The target is an LpdD-like chaperone-like domain-containing protein: MIVVEEGRYGVFLKHIKVGDDLVVIIGGGEKEHIGSVSLMDGKLKTINRDNHKDYVISEYAAKLIYEKIKKPVLVICGIHIDNAKKEEIDILVNNAKKCIELFLMKGGEL

The starting design is an 89-residue minibinder: MKKELLPKVIIEEDGQIVRINGYKIGDKITWRVLYEAKDPKEKITPKIVDKLKKMAKFLKGDGFKPPTKKFSKDKNGNPVLEITYKQIN

The site combines the target's first strand with a helix near its C-terminus. Binder K8, I10 and E12 pair their backbones with target E5, V3 and M1, while binder M55 and F58 rest against the target helix around M105. Binder E13 forms a salt bridge with target K106. All structures and outcomes here come from computer prediction, with nothing measured at the bench. Each mutant is made from the parent sequence, meaning the best design so far.

The first mutant combines P7->K, V9->I and E12->D on the binder's first strand. P7 grazes target V4 and E5, V9 touches target L102, and E12 pairs with target M1. It scores far above the start and becomes the parent sequence. K7 forms a salt bridge with target E5, despite lying near the target's positive K98, I9 meets target V4, and D12 keeps the backbone bond. Binder D14 also gains a salt bridge to target K106. The added charge pairs may help, but no single swap can be credited.

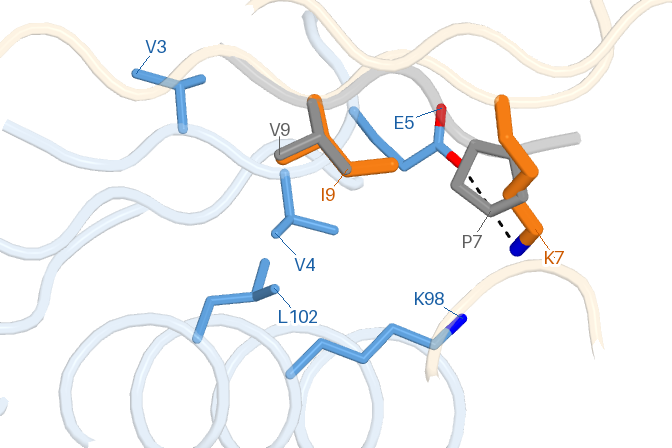
V9->I and P7->K near target V4, E5, K98 and L102, with old side chains gray, new ones orange and target residues blue. Each close-up shows one of several predicted models, with close polar atoms joined by dashes; the text follows the consensus of the predictions, so the two can differ.

On the binder's helix, M55->F and L59->F replace residues that both touch target L102, with M55 also reaching target M105 and K106. The pair comes out behind in the prediction. F55 retains only target M105, and F59 has no lasting contact, suggesting that rigid rings fit poorly here.

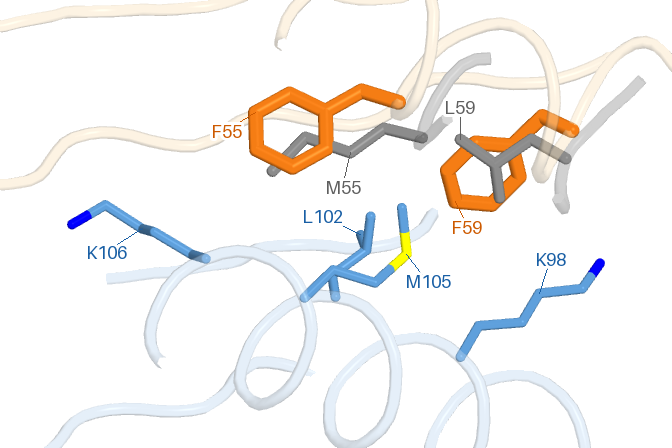
M55->F and L59->F beside target L102, M105 and K106.

F58->W and L59->A alter a ring lying across target K98, E101, L102 and M105, and the leucine touching target L102. This mutant scores far below the parent sequence. It cannot be placed reliably on the target, so poor packing is only a guess.

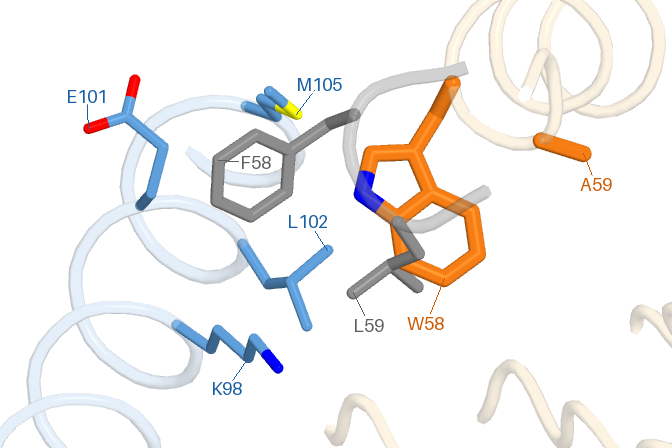
F58->W and L59->A, overlaid on the earlier pose, by target K98, E101, L102 and M105.

I10->V changes a residue paired with target V3, and K51->W replaces the salt-bridge partner of target E109. Together they score below the parent sequence. V10 keeps the backbone bond, while W51 leans on target K106, perhaps a poor exchange for a charge pair. Binder K7 also loses its bridge to target E5.

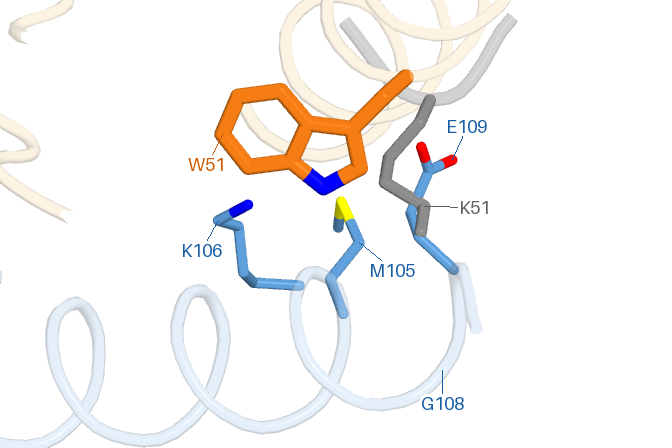
K51->W near target K106 and E109.

I9->M, I10->F and F58->W change the binder residues meeting target V4, V3 and the helix, respectively. The prediction puts this mutant far behind, with no trustworthy bound arrangement. Both mutants carrying W58 share that fate, hinting that tryptophan is too bulky, although neither tests it alone.

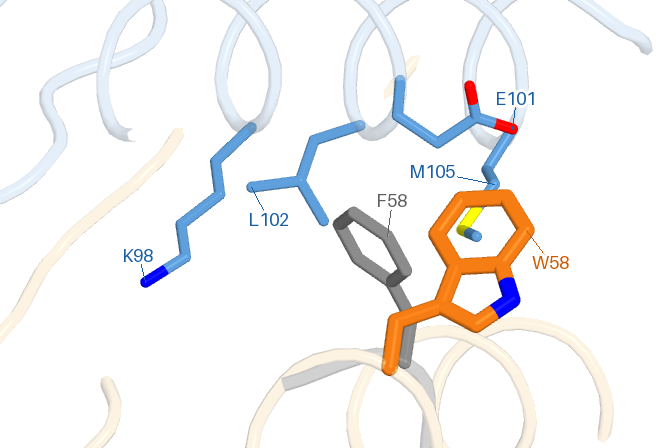
F58->W, overlaid on the earlier pose, by target K98, E101, L102 and M105.

I10->T and F58->Y revisit the partner of target V3 and the ring on the target helix. The mutant comes out ahead, and both swaps are carried forward. Each keeps its predecessor's contacts, while binder L59 gains target K98 and binder K7 loses its salt bridge. Threonine suits strands, and tyrosine's hydroxyl may suit the charged rim of this patch, so either could contribute.

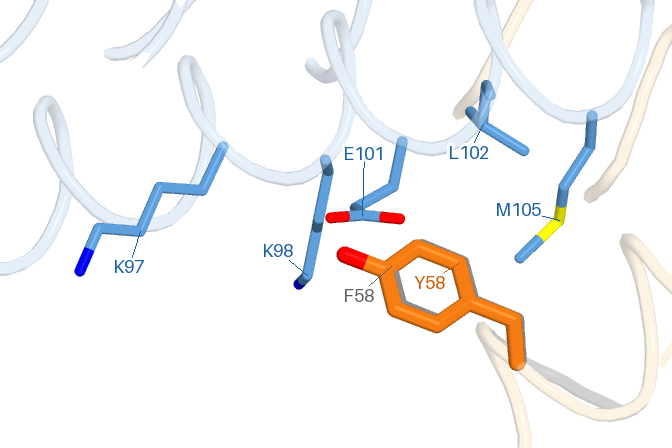
F58->Y against target K98, E101, L102 and M105.

E13->W comes with Y58->K. E13 touches target M1 and bridges to target K106, and Y58 covers the helix patch. The result scores far below the parent sequence. W13 reaches target I2, H15, F103, K106 and L110, but K58 holds only target M105, and binder positions 13 and 14 both lose their salt bridges. The new packing apparently cannot repay those losses.

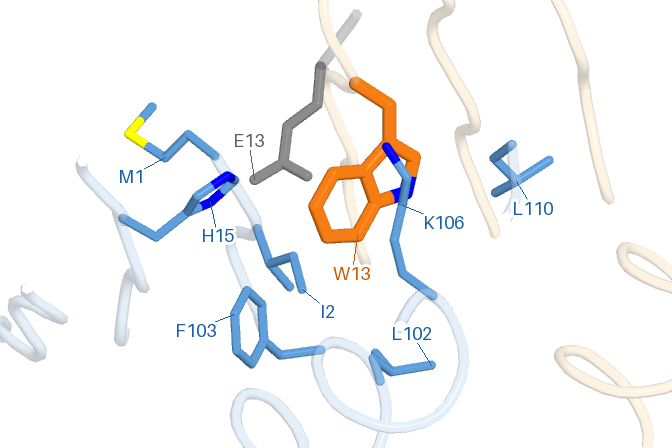
E13->W among target I2, H15, F103, K106 and L110.

E13->D and Y58->F shorten the acid facing target K106 and remove the hydroxyl from the ring on the helix. This mutant falls far behind in the prediction. F58 keeps the ring's contacts and D13 keeps the salt bridge, but D13 lets go of target M1, and binder D14 and K51 lose their bonds to target K106. That thinner polar network may be responsible.

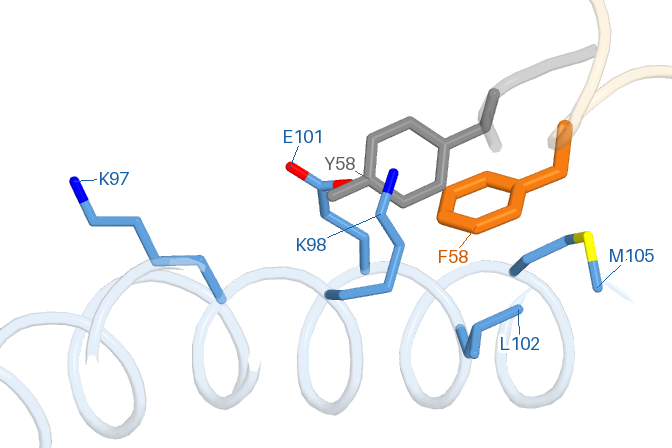
Y58->F beside target K98, E101, L102 and M105.

L6->I and E13->I replace a residue brushing target E5 and the acid bound to target M1 and K106. The mutant scores below the parent sequence. I6 stays peripheral, and I13 touches target K106 and L110. The bridges from binder positions 13 and 14 disappear, a likely cost.

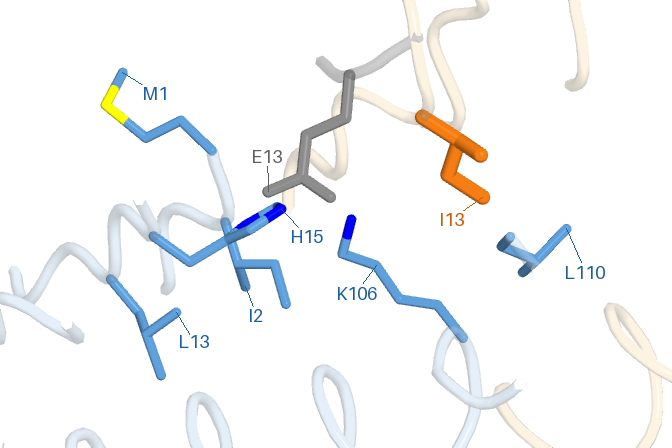
E13->I near target M1, K106 and L110.

F64->Y changes a binder loop residue with no persistent target contact. It comes out far behind. Y64 makes no such contact either, though elsewhere binder L59 loses target L102 and binder K51 loses its bond to target K106. The effect may be indirect, as local contacts do not explain it.

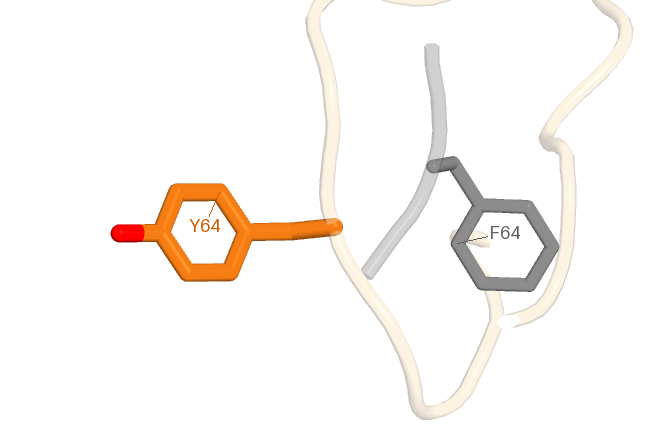
F64->Y, with the old binder overlaid on the new pose and no target residue near enough to draw.

D14->P replaces a binder loop residue that bridges to target K106. It scores above the parent sequence and is kept. P14 has no stable target contact, while binder I9 picks up target L102. Proline may favor a useful loop shape, and the bridge from position 14 is evidently dispensable.

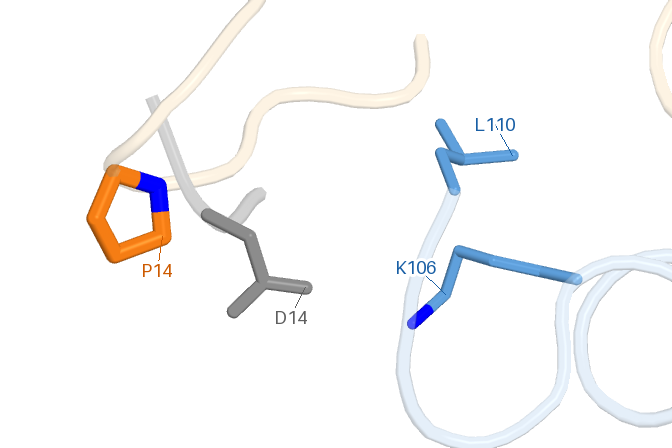
D14->P near target K106 and L110.

Y58->K now appears alone, replacing the ring that spans target K98, E101, L102 and M105. It comes out behind in the prediction. K58 forms a salt bridge with target E101 and still touches M105, but both it and binder L59 lose target L102. Covering this patch seems to matter more than pairing a charge at its edge.

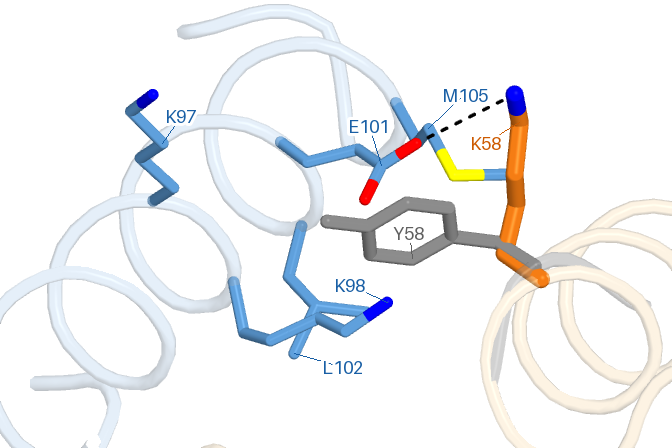
Y58->K against target K98, E101, L102 and M105.

E13->D returns alongside T30->S. E13 bonds to target M1 and K106, while T30 lies outside the interface. This mutant scores above the parent sequence and takes its place. This time D13 keeps both the hydrogen bond to the target M1 backbone and the salt bridge. Having P14 and Y58 in the binder may accommodate the shorter acid, but S30 could also contribute, and unchanged contacts leave the gain unexplained.

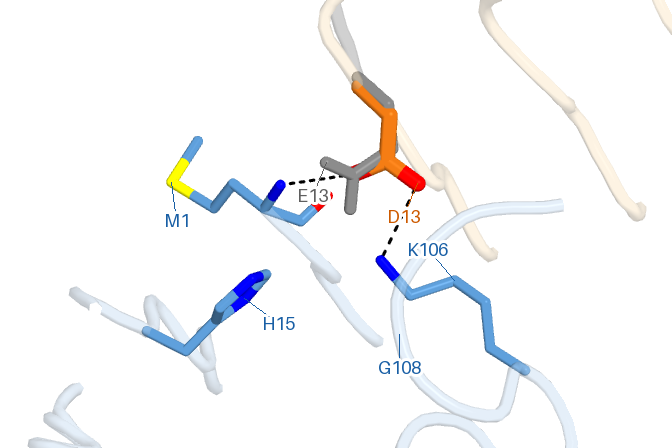
E13->D beside target M1 and K106.

D13->I and I48->F replace that same acid and a binder helix residue touching target L110. They score below the parent sequence. I13 reaches only target L110, F48 loses steady contact, and binder I11 slips off target K106. Losing the acid again looks costly, though the swap at 48 may share the blame.

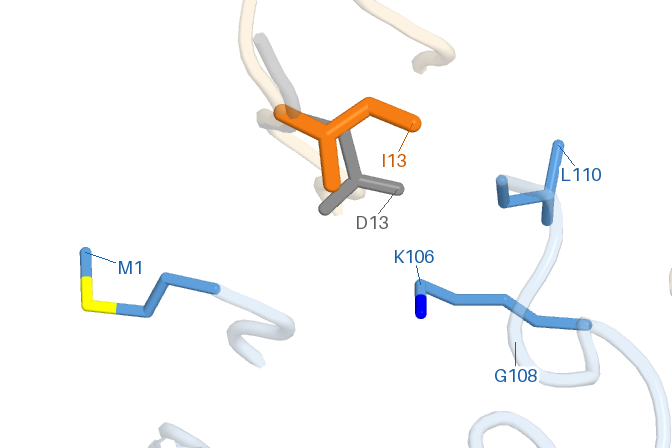
D13->I near target M1, K106 and L110.

T10->M and I11->V change the backbone partner of target V3 and its neighbor, which touches target I2 and K106. The prediction places this mutant behind. M10 adds packing against target V3 and V11 keeps its partners, but binder D13 loses its bond to target M1. The smaller valine or the loss of strand-favoring threonine may loosen the pairing.

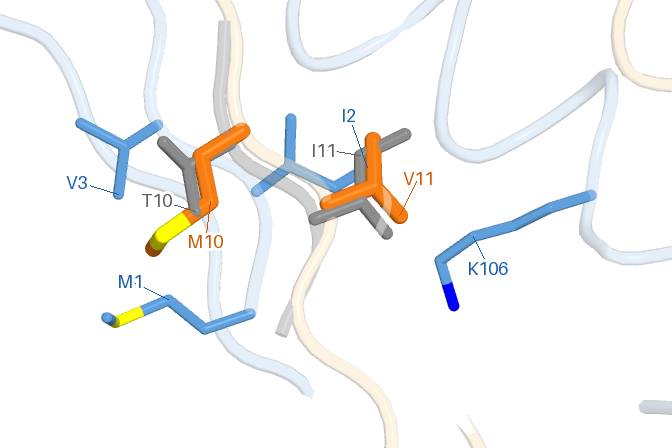
T10->M and I11->V along target I2, V3 and K106.

Q16->A, K54->R and K60->A come together. Q16 rests on target L110, K54 skims target M105, and K60 has no regular partner. The mutant scores about level with the parent sequence, which stays. A16 only grazes target L110, and R54 and A60 remain peripheral. New contacts from binder D13 to target E109 and L110 may offset the lost packing.

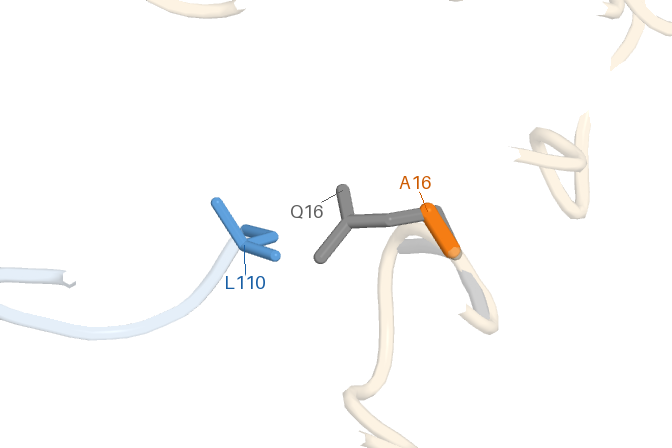
Q16->A beside target L110.

In the combination I9->V, I17->V and K28->Q, only I9 starts with a steady partner, target V4. The outcome is essentially a tie, and the swaps are not kept. V9 preserves that contact and the other two stay off the interface, which probably explains the indifference.

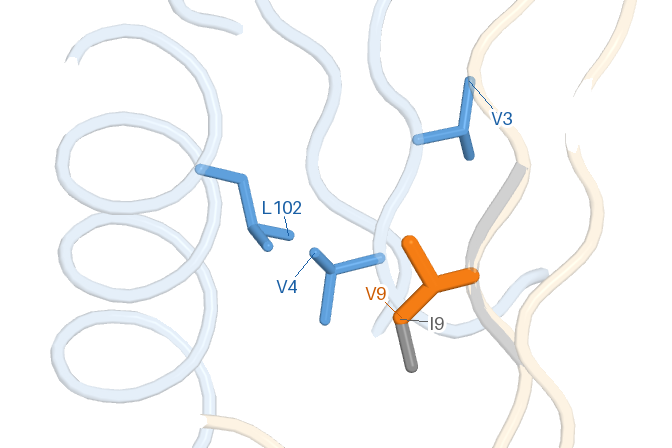
I9->V near target V3, V4 and L102.

Y58->R and L59->M replace the ring on the helix patch and the leucine touching target K98 and L102. This mutant comes out behind. M59 keeps both partners, whereas R58 bridges to target E101 and touches M105 but gives up K98 and L102. The resemblance to the lysine swap points to the missing ring.

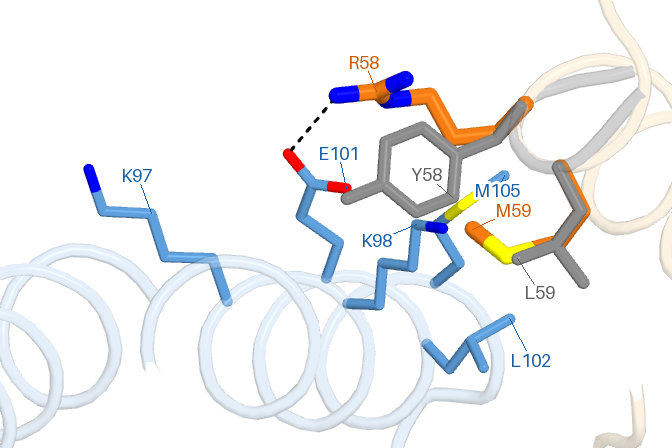
Y58->R and L59->M against target K98, E101, L102 and M105.

I9->V on its own trims the side chain touching target V4. It scores about the same, leaving the parent sequence in place. V9 still meets target V4, so either branched residue seems adequate in this background.

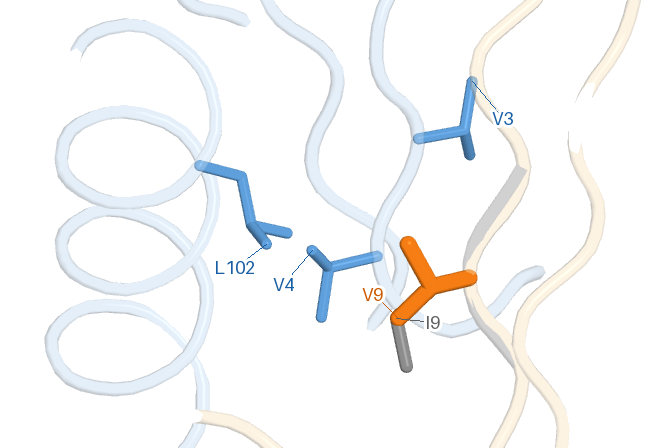
I9->V beside target V3, V4 and L102.

The best design overall carries P7->K, V9->I, I10->T, E12->D, E13->D, D14->P, T30->S and F58->Y, and comes out far ahead of the start in the prediction: MKKELLKKITIDDPGQIVRINGYKIGDKISWRVLYEAKDPKEKITPKIVDKLKKMAKYLKGDGFKPPTKKFSKDKNGNPVLEITYKQIN

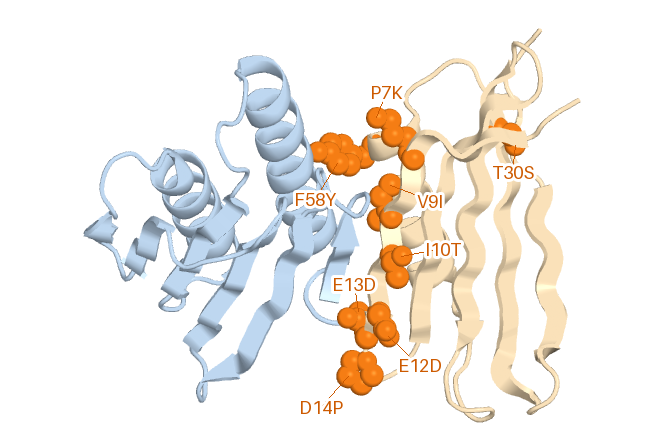
The whole final complex, with the target pale blue, the binder pale orange and side chains that differ from the start as orange spheres.

Against this target, the predictions favor a binder strand whose positions 8, 10 and 12 pair with the backbone of target E5, V3 and M1. Valine or isoleucine serves at binder position 9, and the best design has threonine at 10 and isoleucine at 11. An acid at binder 13 that reaches both target M1 and K106 is preferred, followed by proline at 14. On the binder helix, the predictions favor tyrosine at 58 and the aliphatic M55 and L59 over target L102 and M105, with binder I48 and K51 meeting the target's tail.

Mutants score lower when they carry a positive residue or tryptophan at binder position 58, a hydrophobic residue at 13, or aromatic rings at 48, 51, 55 or 59, although most of those swaps are tested only in combination. The predictions also favor keeping binder F64, even though it has no steady contact with the target.